# Designing a minibinder for the exposed strand of LSm5

On fungal LSm5, a U6 snRNA-associated Sm-like protein, a hydrophobic strand runs between a greasy patch and a cluster of charged side chains. A 63-residue minibinder was modelled across this surface. Every structure and binding effect described here was computed rather than measured.

Target sequence: MLVLLHPYLQVQNPPMSEASEPQTILPLEVIDKSVGKKIRVLLTNDKEFTGTLIGFDDFVNMVLEDVVEESNDGVSDKVIKKMLLNGGQVAMIVPS

Starting binder: QIYKKFYLFVFKSTKETIKIIRRFLKRQSEEEISEKYREEIIRILEENIGKGGVPIELFIKSQ

Computed backbone of the complex, before any changes:
Amino acid sequence: MLVLLHPYLQVQNPPMSEASEPQTILPLEVIDKSVGKKIRVLLTNDKEFTGTLIGFDDFVNMVLEDVVEESNDGVSDKVIKKMLLNGGQVAMIVPS
Amino acid sequence: QIYKKFYLFVFKSTKETIKIIRRFLKRQSEEEISEKYREEIIRILEENIGKGGVPIELFIKSQ
């Protein structure tokens, strides 16, 4: 069984139809629930990283710790202690 | 039956990001995300091209 969330846009005002009873998880709420947990991040250059989400801002710039690059092209054992990602670099996140 | 939640948050649904996400989904094992769910994710992104902040939540039947 597949249950899909309706997409949301972050705009100056939400659509008026849901003003009285919020019944879905807002996009930033999903990210906020991932703080302190490992997440996977896919960048617009097709690179993939896994690290612990330490924090983010309203523009979804993110700070990750203990970051490992994951790919099929010879994954490094290298661990990046702290990484700042600009929201514009990010294609997708996969929370845990 | 038990369902596993799988969340994706796609920052921008564009033709270019969909290509990258398709490659990402192809790299995942069948046990993690079956081909049926992979195609459903792509369909949703294609329906929402031009939109930012596309959250996708799947409830995948666990074996």

The binder's first strand made backbone hydrogen bonds through Phe9 and Phe11 to target Ile93 and Ala91, while its first helix reached the charged cluster, target Arg40, Asp46 and Glu48. Each variant was built on the best design so far, the current lead, and its mutations were kept only if it took over that role.

## The paired strands and their surroundings

The first variant modelled combined p.Tyr7Pro, p.Ile44Glu, p.Lys51Arg and p.Phe59Val, and it appeared to impair binding. Tyr7 had rested against target Pro95, but the variant could not be placed reliably. Proline lacks a backbone NH and may have disturbed the strand.

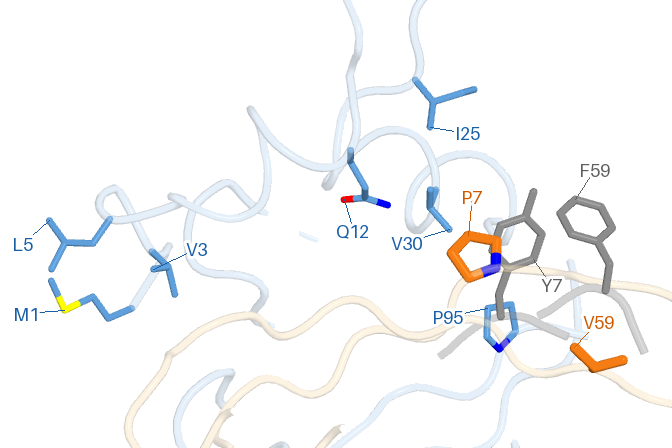
Mutations p.Tyr7Pro and p.Phe59Val, with old side chains gray, new ones orange, and target residues including Leu5, Val30 and Pro95 blue. Throughout, dashed lines are the polar contacts of just the one model drawn; the text counts only contacts that most of the models share.

In the p.Leu8Tyr, p.Lys51Val and p.Val54Phe variant, predicted binding was weaker than in the current lead. Tyr8 met target Met92 and Val94 as leucine had, and the other new residues found no steady partner. The binder shifted, perhaps to accommodate the added bulk.

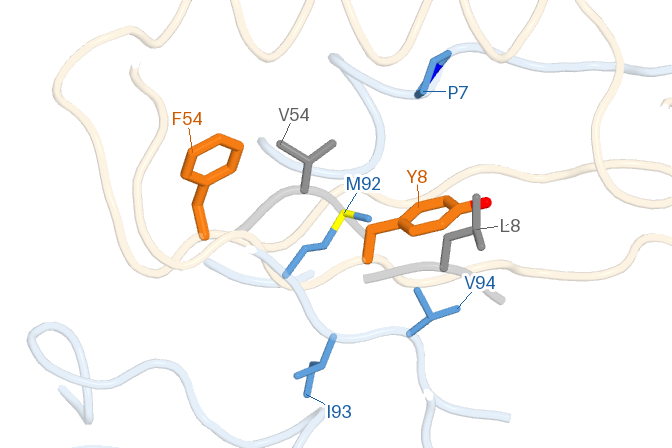
Mutations p.Leu8Tyr and p.Val54Phe with target Pro7, Met92 and Val94.

Versus the current lead, the p.Leu8Val and p.Leu58Ile variant was predicted to be a far weaker binder. No dependable pose emerged. Only Leu8 had made steady contact, so valine may have been too short to cover target Met92 and Val94.

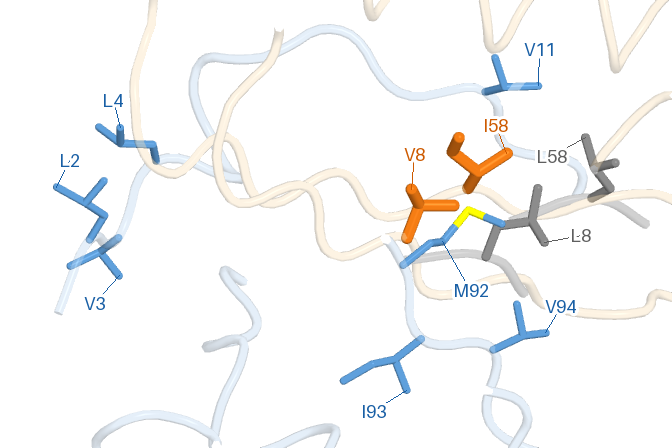
Mutations p.Leu8Val and p.Leu58Ile with target Leu4, Met92 and Val94.

Given p.Tyr7Met, p.Phe9Ile and p.Phe11Gly, the next variant was expected to fall short of the current lead. Glycine gave up Phe11's packing around target Val60 and Ile93, and the binder moved, leaving Met7 and Ile9 against target Met92.

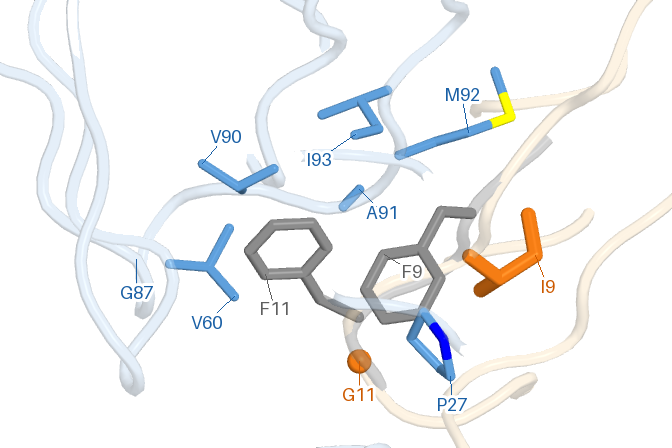
Mutations p.Phe9Ile and p.Phe11Gly with target Pro27, Val60 and Ile93.

Swapped into the current lead, p.Val10Lys, p.Arg27Asn, p.Glu40Pro and p.Ile44Val severely impaired predicted binding. The pose became uncertain. Plausible causes included a new charge beside target Met92, the loss of Arg27's salt bridges to target Asp46 and Glu48, and a proline within the binder's second helix.

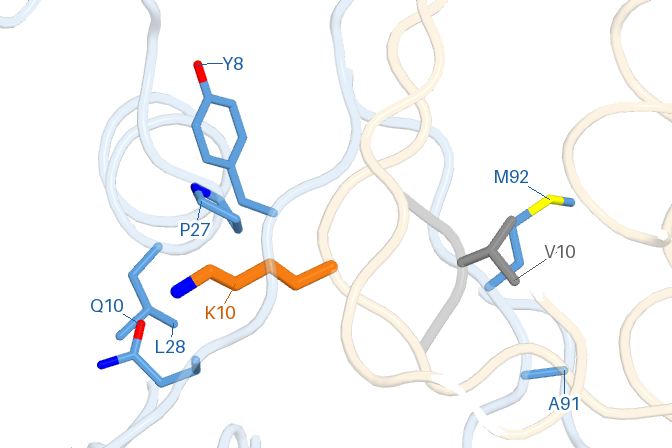
Mutation p.Val10Lys, overlaid on the earlier pose, with target Ala91 and Met92.

For the p.Tyr3Arg, p.Phe11Tyr, p.Arg27Met and p.Gly53Tyr variant, computed affinity fell sharply. No convincing complex formed. Tyr11's hydroxyl may have suited the nonpolar patch around target Val60 poorly, and methionine could not replace Arg27's salt bridges.

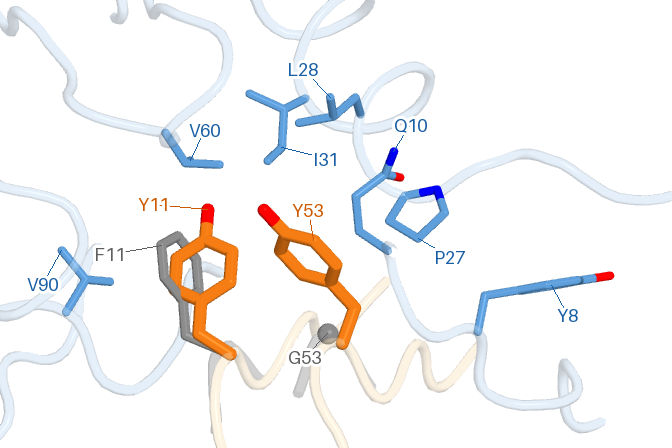
Mutations p.Phe11Tyr and p.Gly53Tyr, overlaid on the earlier pose, with target Pro27, Val60 and Val90.

Modelled next were p.Tyr3Glu, p.Ile21Asn, p.Glu57Leu and p.Leu58Val, which appeared to impair binding greatly. The binder's placement was unresolved. Of the replaced residues, only Ile21 had steadily touched the target, at Met92, where polar asparagine was probably a poor match.

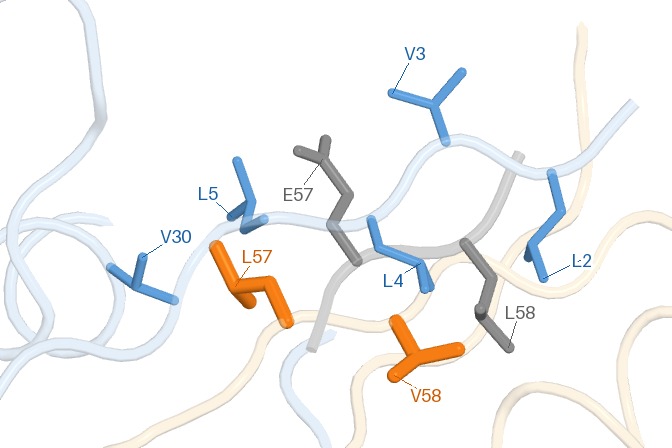
Mutations p.Glu57Leu and p.Leu58Val, overlaid on the earlier pose, with target Leu2, Leu5 and Val30.

In the p.Phe9Met, p.Phe11Leu and p.Glu32Tyr variant, the modelled association was weaker than in the current lead. The backbone hydrogen bonds survived, but Met9 lost packing against target Ile31 and Ile93, Leu11 covered less of its patch, and the salt bridge to target Arg40 disappeared. Strand pairing alone seemed insufficient.

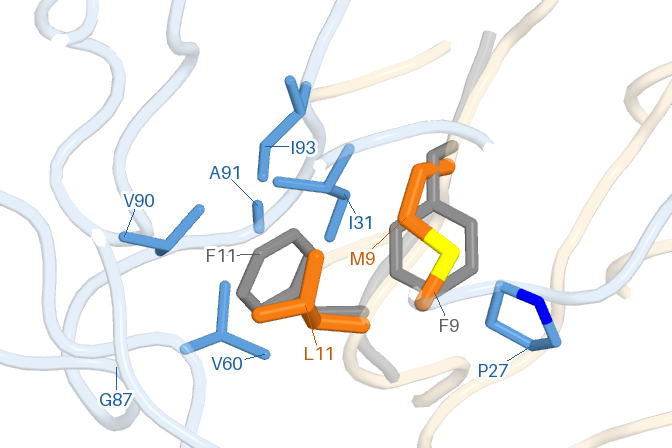
Mutations p.Phe11Leu and p.Phe9Met with target Pro27, Ile31, Val60 and Ile93.

## Around target Pro27, Leu42 and Val60

Versus the current lead, the p.Ile20Val, p.Arg22Asp, p.Gly52Lys and p.Gly53Phe variant was predicted to be the stronger binder, and its mutations were carried forward. Where glycine had offered no side chain, Phe53 lay against target Pro27 and Val60. This hydrophobic contact plausibly helped, though it was not tested alone. Val20 lost touch with target Thr44, while Asp22 and Lys52 made no lasting contact.

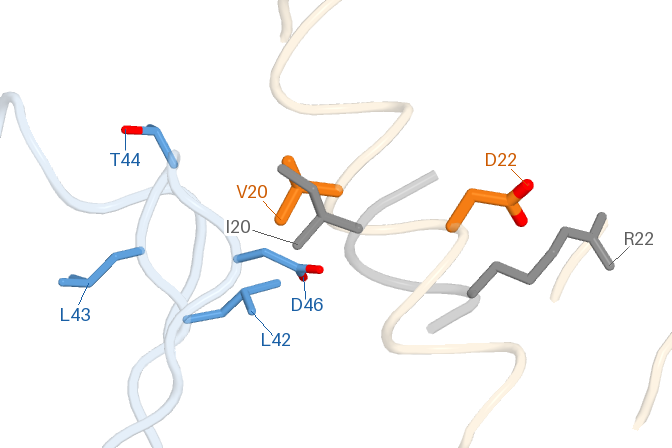
Mutations p.Ile20Val and p.Arg22Asp with target Leu42, Thr44 and Asp46.

Given p.Val10Leu and p.Tyr37Val, the following variant was expected to bind less well than this new lead. Leu10 no longer rested on target Met92, and Val37 kept target Leu4 but lost Leu2. Binder Phe9 also lost packing, suggesting that the disturbance spread along the strand.

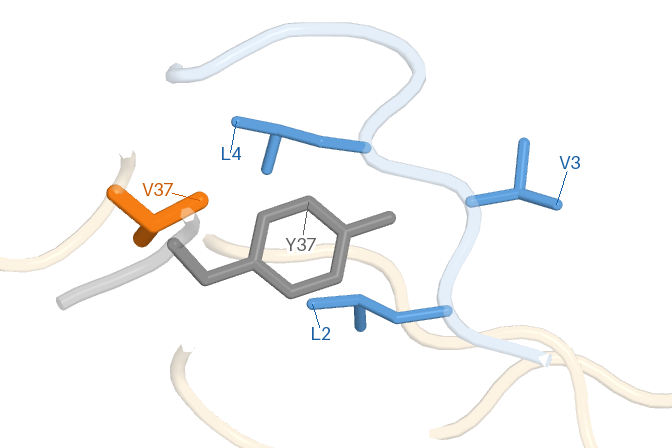
Mutation p.Tyr37Val with target Leu2, Val3 and Leu4.

Introduced into the current lead, p.Phe24Leu, p.Ser34Asp and p.Phe53Leu greatly weakened predicted binding. There was no trustworthy pose to inspect. Phe24 had spanned target Arg40, Leu42, Glu48, Met92 and Val94, and leucine may have been too small to replace either that ring or Phe53.

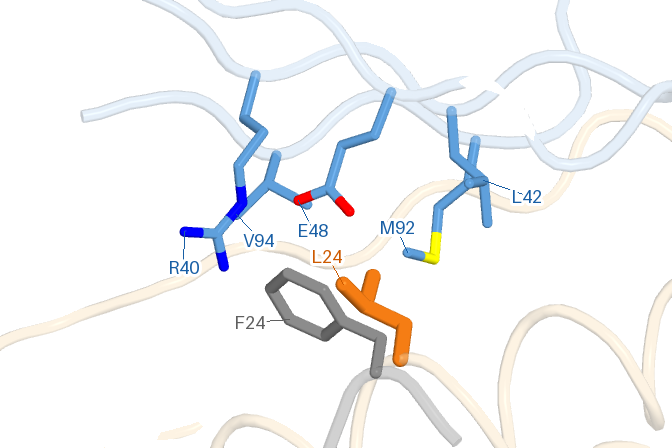
Mutation p.Phe24Leu with target Arg40, Leu42, Glu48, Met92 and Val94.

For the p.Tyr3Gln, p.Leu8Lys and p.Phe9Leu variant, predicted affinity dropped steeply. In a shifted pose, Lys8 met target Val94 instead of Met92, while Leu9 only grazed the surface and lost the backbone hydrogen bond to target Ile93. A charge on this hydrophobic strand may have loosened the pairing.

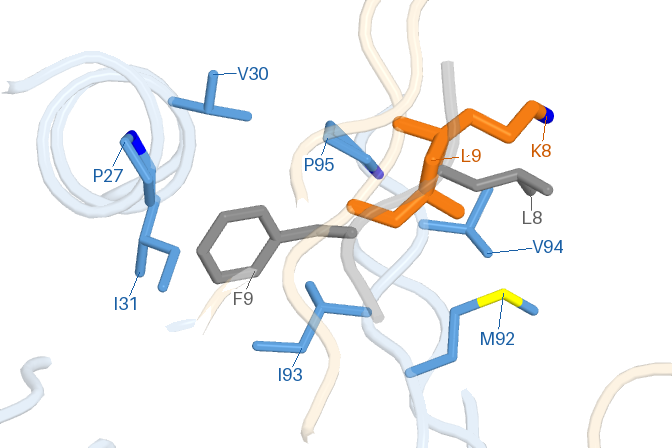
Mutations p.Phe9Leu and p.Leu8Lys with target Met92, Ile93 and Val94.

Modelled together, p.Phe9Leu, p.Ile21Met and p.Phe53Ile appeared to damage binding badly. Met21 still touched target Met92, but the binder shifted. Leu9 traded packing on target Pro27 and Ile93 for Val30, and Ile53 lost target Val60, suggesting that the greasy patch was poorly filled.

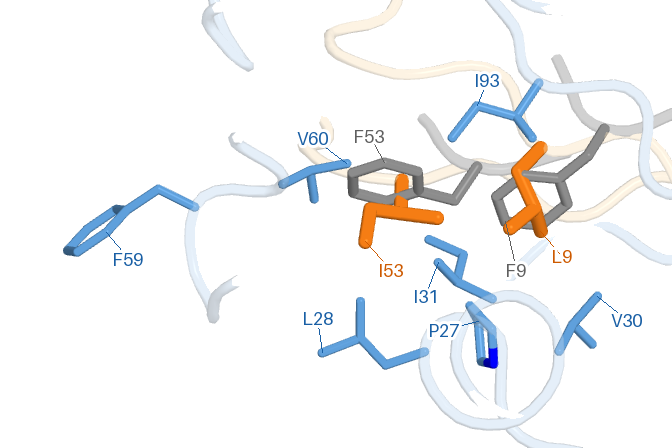
Mutations p.Phe9Leu and p.Phe53Ile with target Pro27, Val30, Val60 and Ile93.

In the p.Phe9Tyr, p.Arg27Ile and p.Ile60Val variant, computed binding was far weaker than in the current lead. No reliable arrangement was found. Burying a hydroxyl near target Ile31 could have been costly, as could losing Arg27's salt bridges.

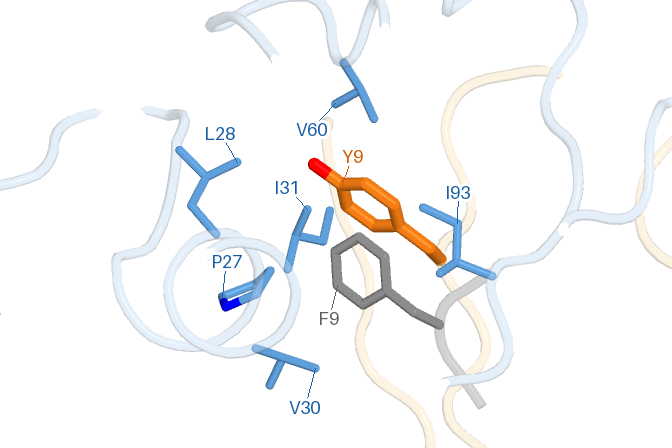
Mutation p.Phe9Tyr with target Pro27, Ile31 and Ile93.

Versus the current lead, the p.Phe11Leu and p.Tyr37Gln variant was predicted to bind about equally well, and it was not kept. Leu11 preserved the backbone hydrogen bond and most of the ring's contacts, so an aromatic residue seemed optional here. Gln37 let go of target Leu2 and Leu4 with little apparent net cost.

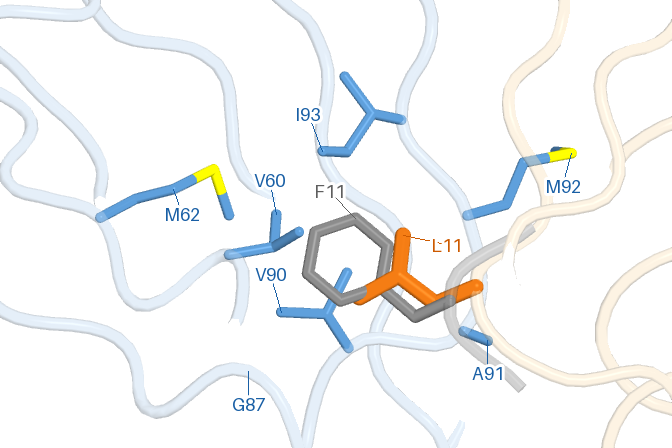
Mutation p.Phe11Leu with target Val60, Gly87, Val90 and Ile93.

Given p.Phe9Ile and p.Pro55Val, the next variant was expected to surpass the current lead in binding, and it took over. Ile9 held the strand pairing and exchanged target Pro27 for Val30 and Pro95. Val55 settled against target Ile25 and Pro27, whereas proline had only brushed the target. The mutations may have been complementary, with one covering what the other vacated.

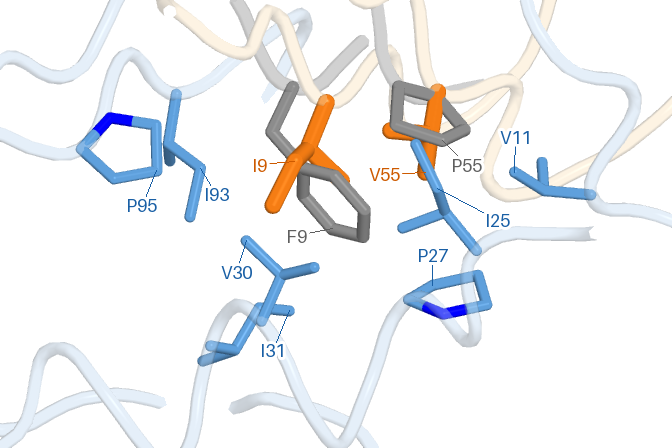
Mutations p.Phe9Ile and p.Pro55Val with target Ile25, Pro27, Val30 and Pro95.

## The binder's first helix and second strand

Swapped into that lead, p.Lys12Asp, p.Thr17Gln and p.Leu58Trp impaired predicted binding. Asp12 lost a faint contact with target Ala91, Gln17 leaned on target Thr44, and Trp58 skimmed target Pro7. With polar contacts also gained elsewhere, the interface did not explain the decline.

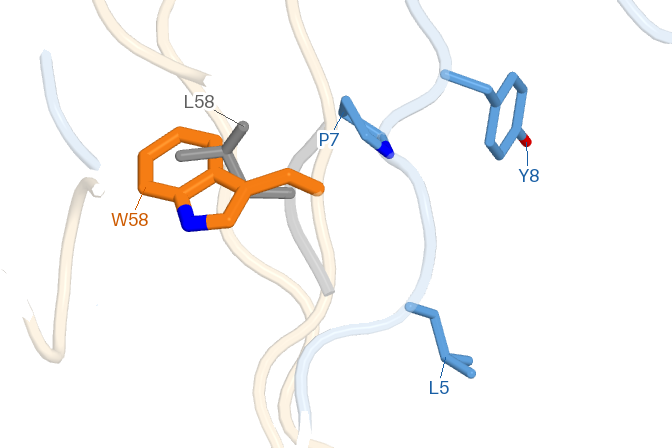
Mutation p.Leu58Trp with target Leu5, Pro7 and Tyr8.

For the p.Leu8Ile, p.Arg23Lys, p.Val55Ile and p.Ile56Val variant, modelled affinity fell. Lys23 kept the salt bridge to target Asp46, but Ile8 lost target Val94, and binder Ile55 and Glu57 both left target Ile25. With the chemistry so little changed, side-chain shape probably mattered.

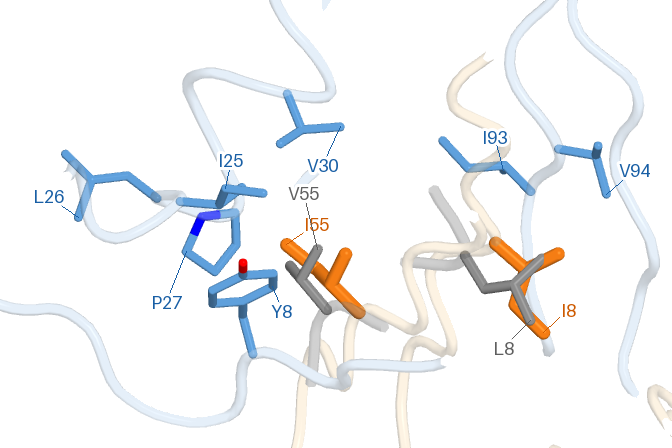
Mutations p.Val55Ile and p.Leu8Ile with target Ile25, Pro27, Val30 and Val94.

Modelled next were p.Thr17Lys, p.Phe24Tyr and p.Glu40Asn, which appeared to enhance binding and were kept. Thr17 had hardly reached target Thr44, whereas Lys17 hydrogen-bonded to the backbone of target Gly87 and Val90 and lay along Val90 and Ala91. Lysine's long, amine-tipped chain suits exposed carbonyls beside a nonpolar surface. That may have outweighed the losses as the pose shifted: Tyr24 left target Arg40 and Val94, and Asn40 left target Leu5.

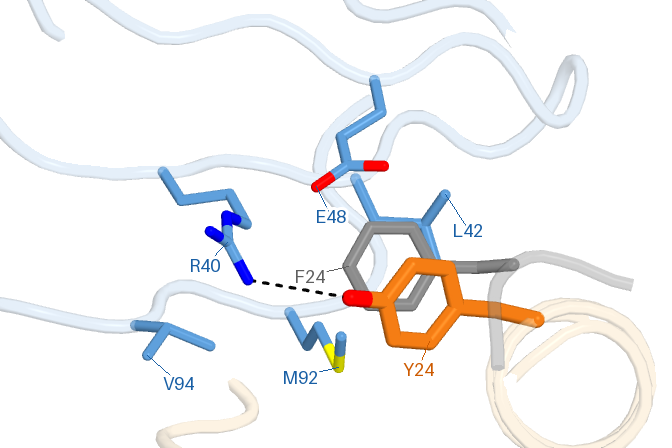
Mutation p.Phe24Tyr with target Arg40, Leu42, Glu48, Met92 and Val94.

## The whole interface

That last variant was the best overall, with a confidently modelled interface and far better predicted binding than the starting design. It carried p.Phe9Ile, p.Thr17Lys, p.Ile20Val, p.Arg22Asp, p.Phe24Tyr, p.Glu40Asn, p.Gly52Lys, p.Gly53Phe and p.Pro55Val.

Final binder: QIYKKFYLIVFKSTKEKIKVIDRYLKRQSEEEISEKYRENIIRILEENIGKKFVVIELFIKSQ

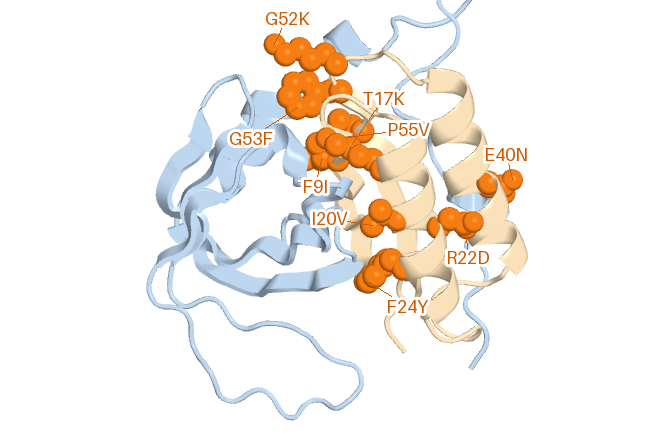
The final complex, with the target pale blue, the binder pale orange, and side chains that differ from the start as orange spheres.

Because mutations always came in groups, the preferences at each position remain inferences. The predictions favored a hydrophobic binder strand paired with target Ile93, carrying leucine at position 8, isoleucine or phenylalanine at 9, and phenylalanine or leucine at 11. Beside it, they favored Phe53 and Val55 covering the patch around target Pro27. On the binder's first helix, they favored Lys17 reaching the target backbone, nonpolar residues at 20 and 21, a positive charge at 23 facing target Asp46, and an aromatic ring at 24 over target Leu42 and Met92.

The predictions went against variants that put proline, glycine or a charge into binder positions 7 to 11, tyrosine at 8, 9 or 11, or a smaller side chain in place of Phe53. Every variant that replaced binder Arg27 also fared badly, although its salt bridges were absent from the final model.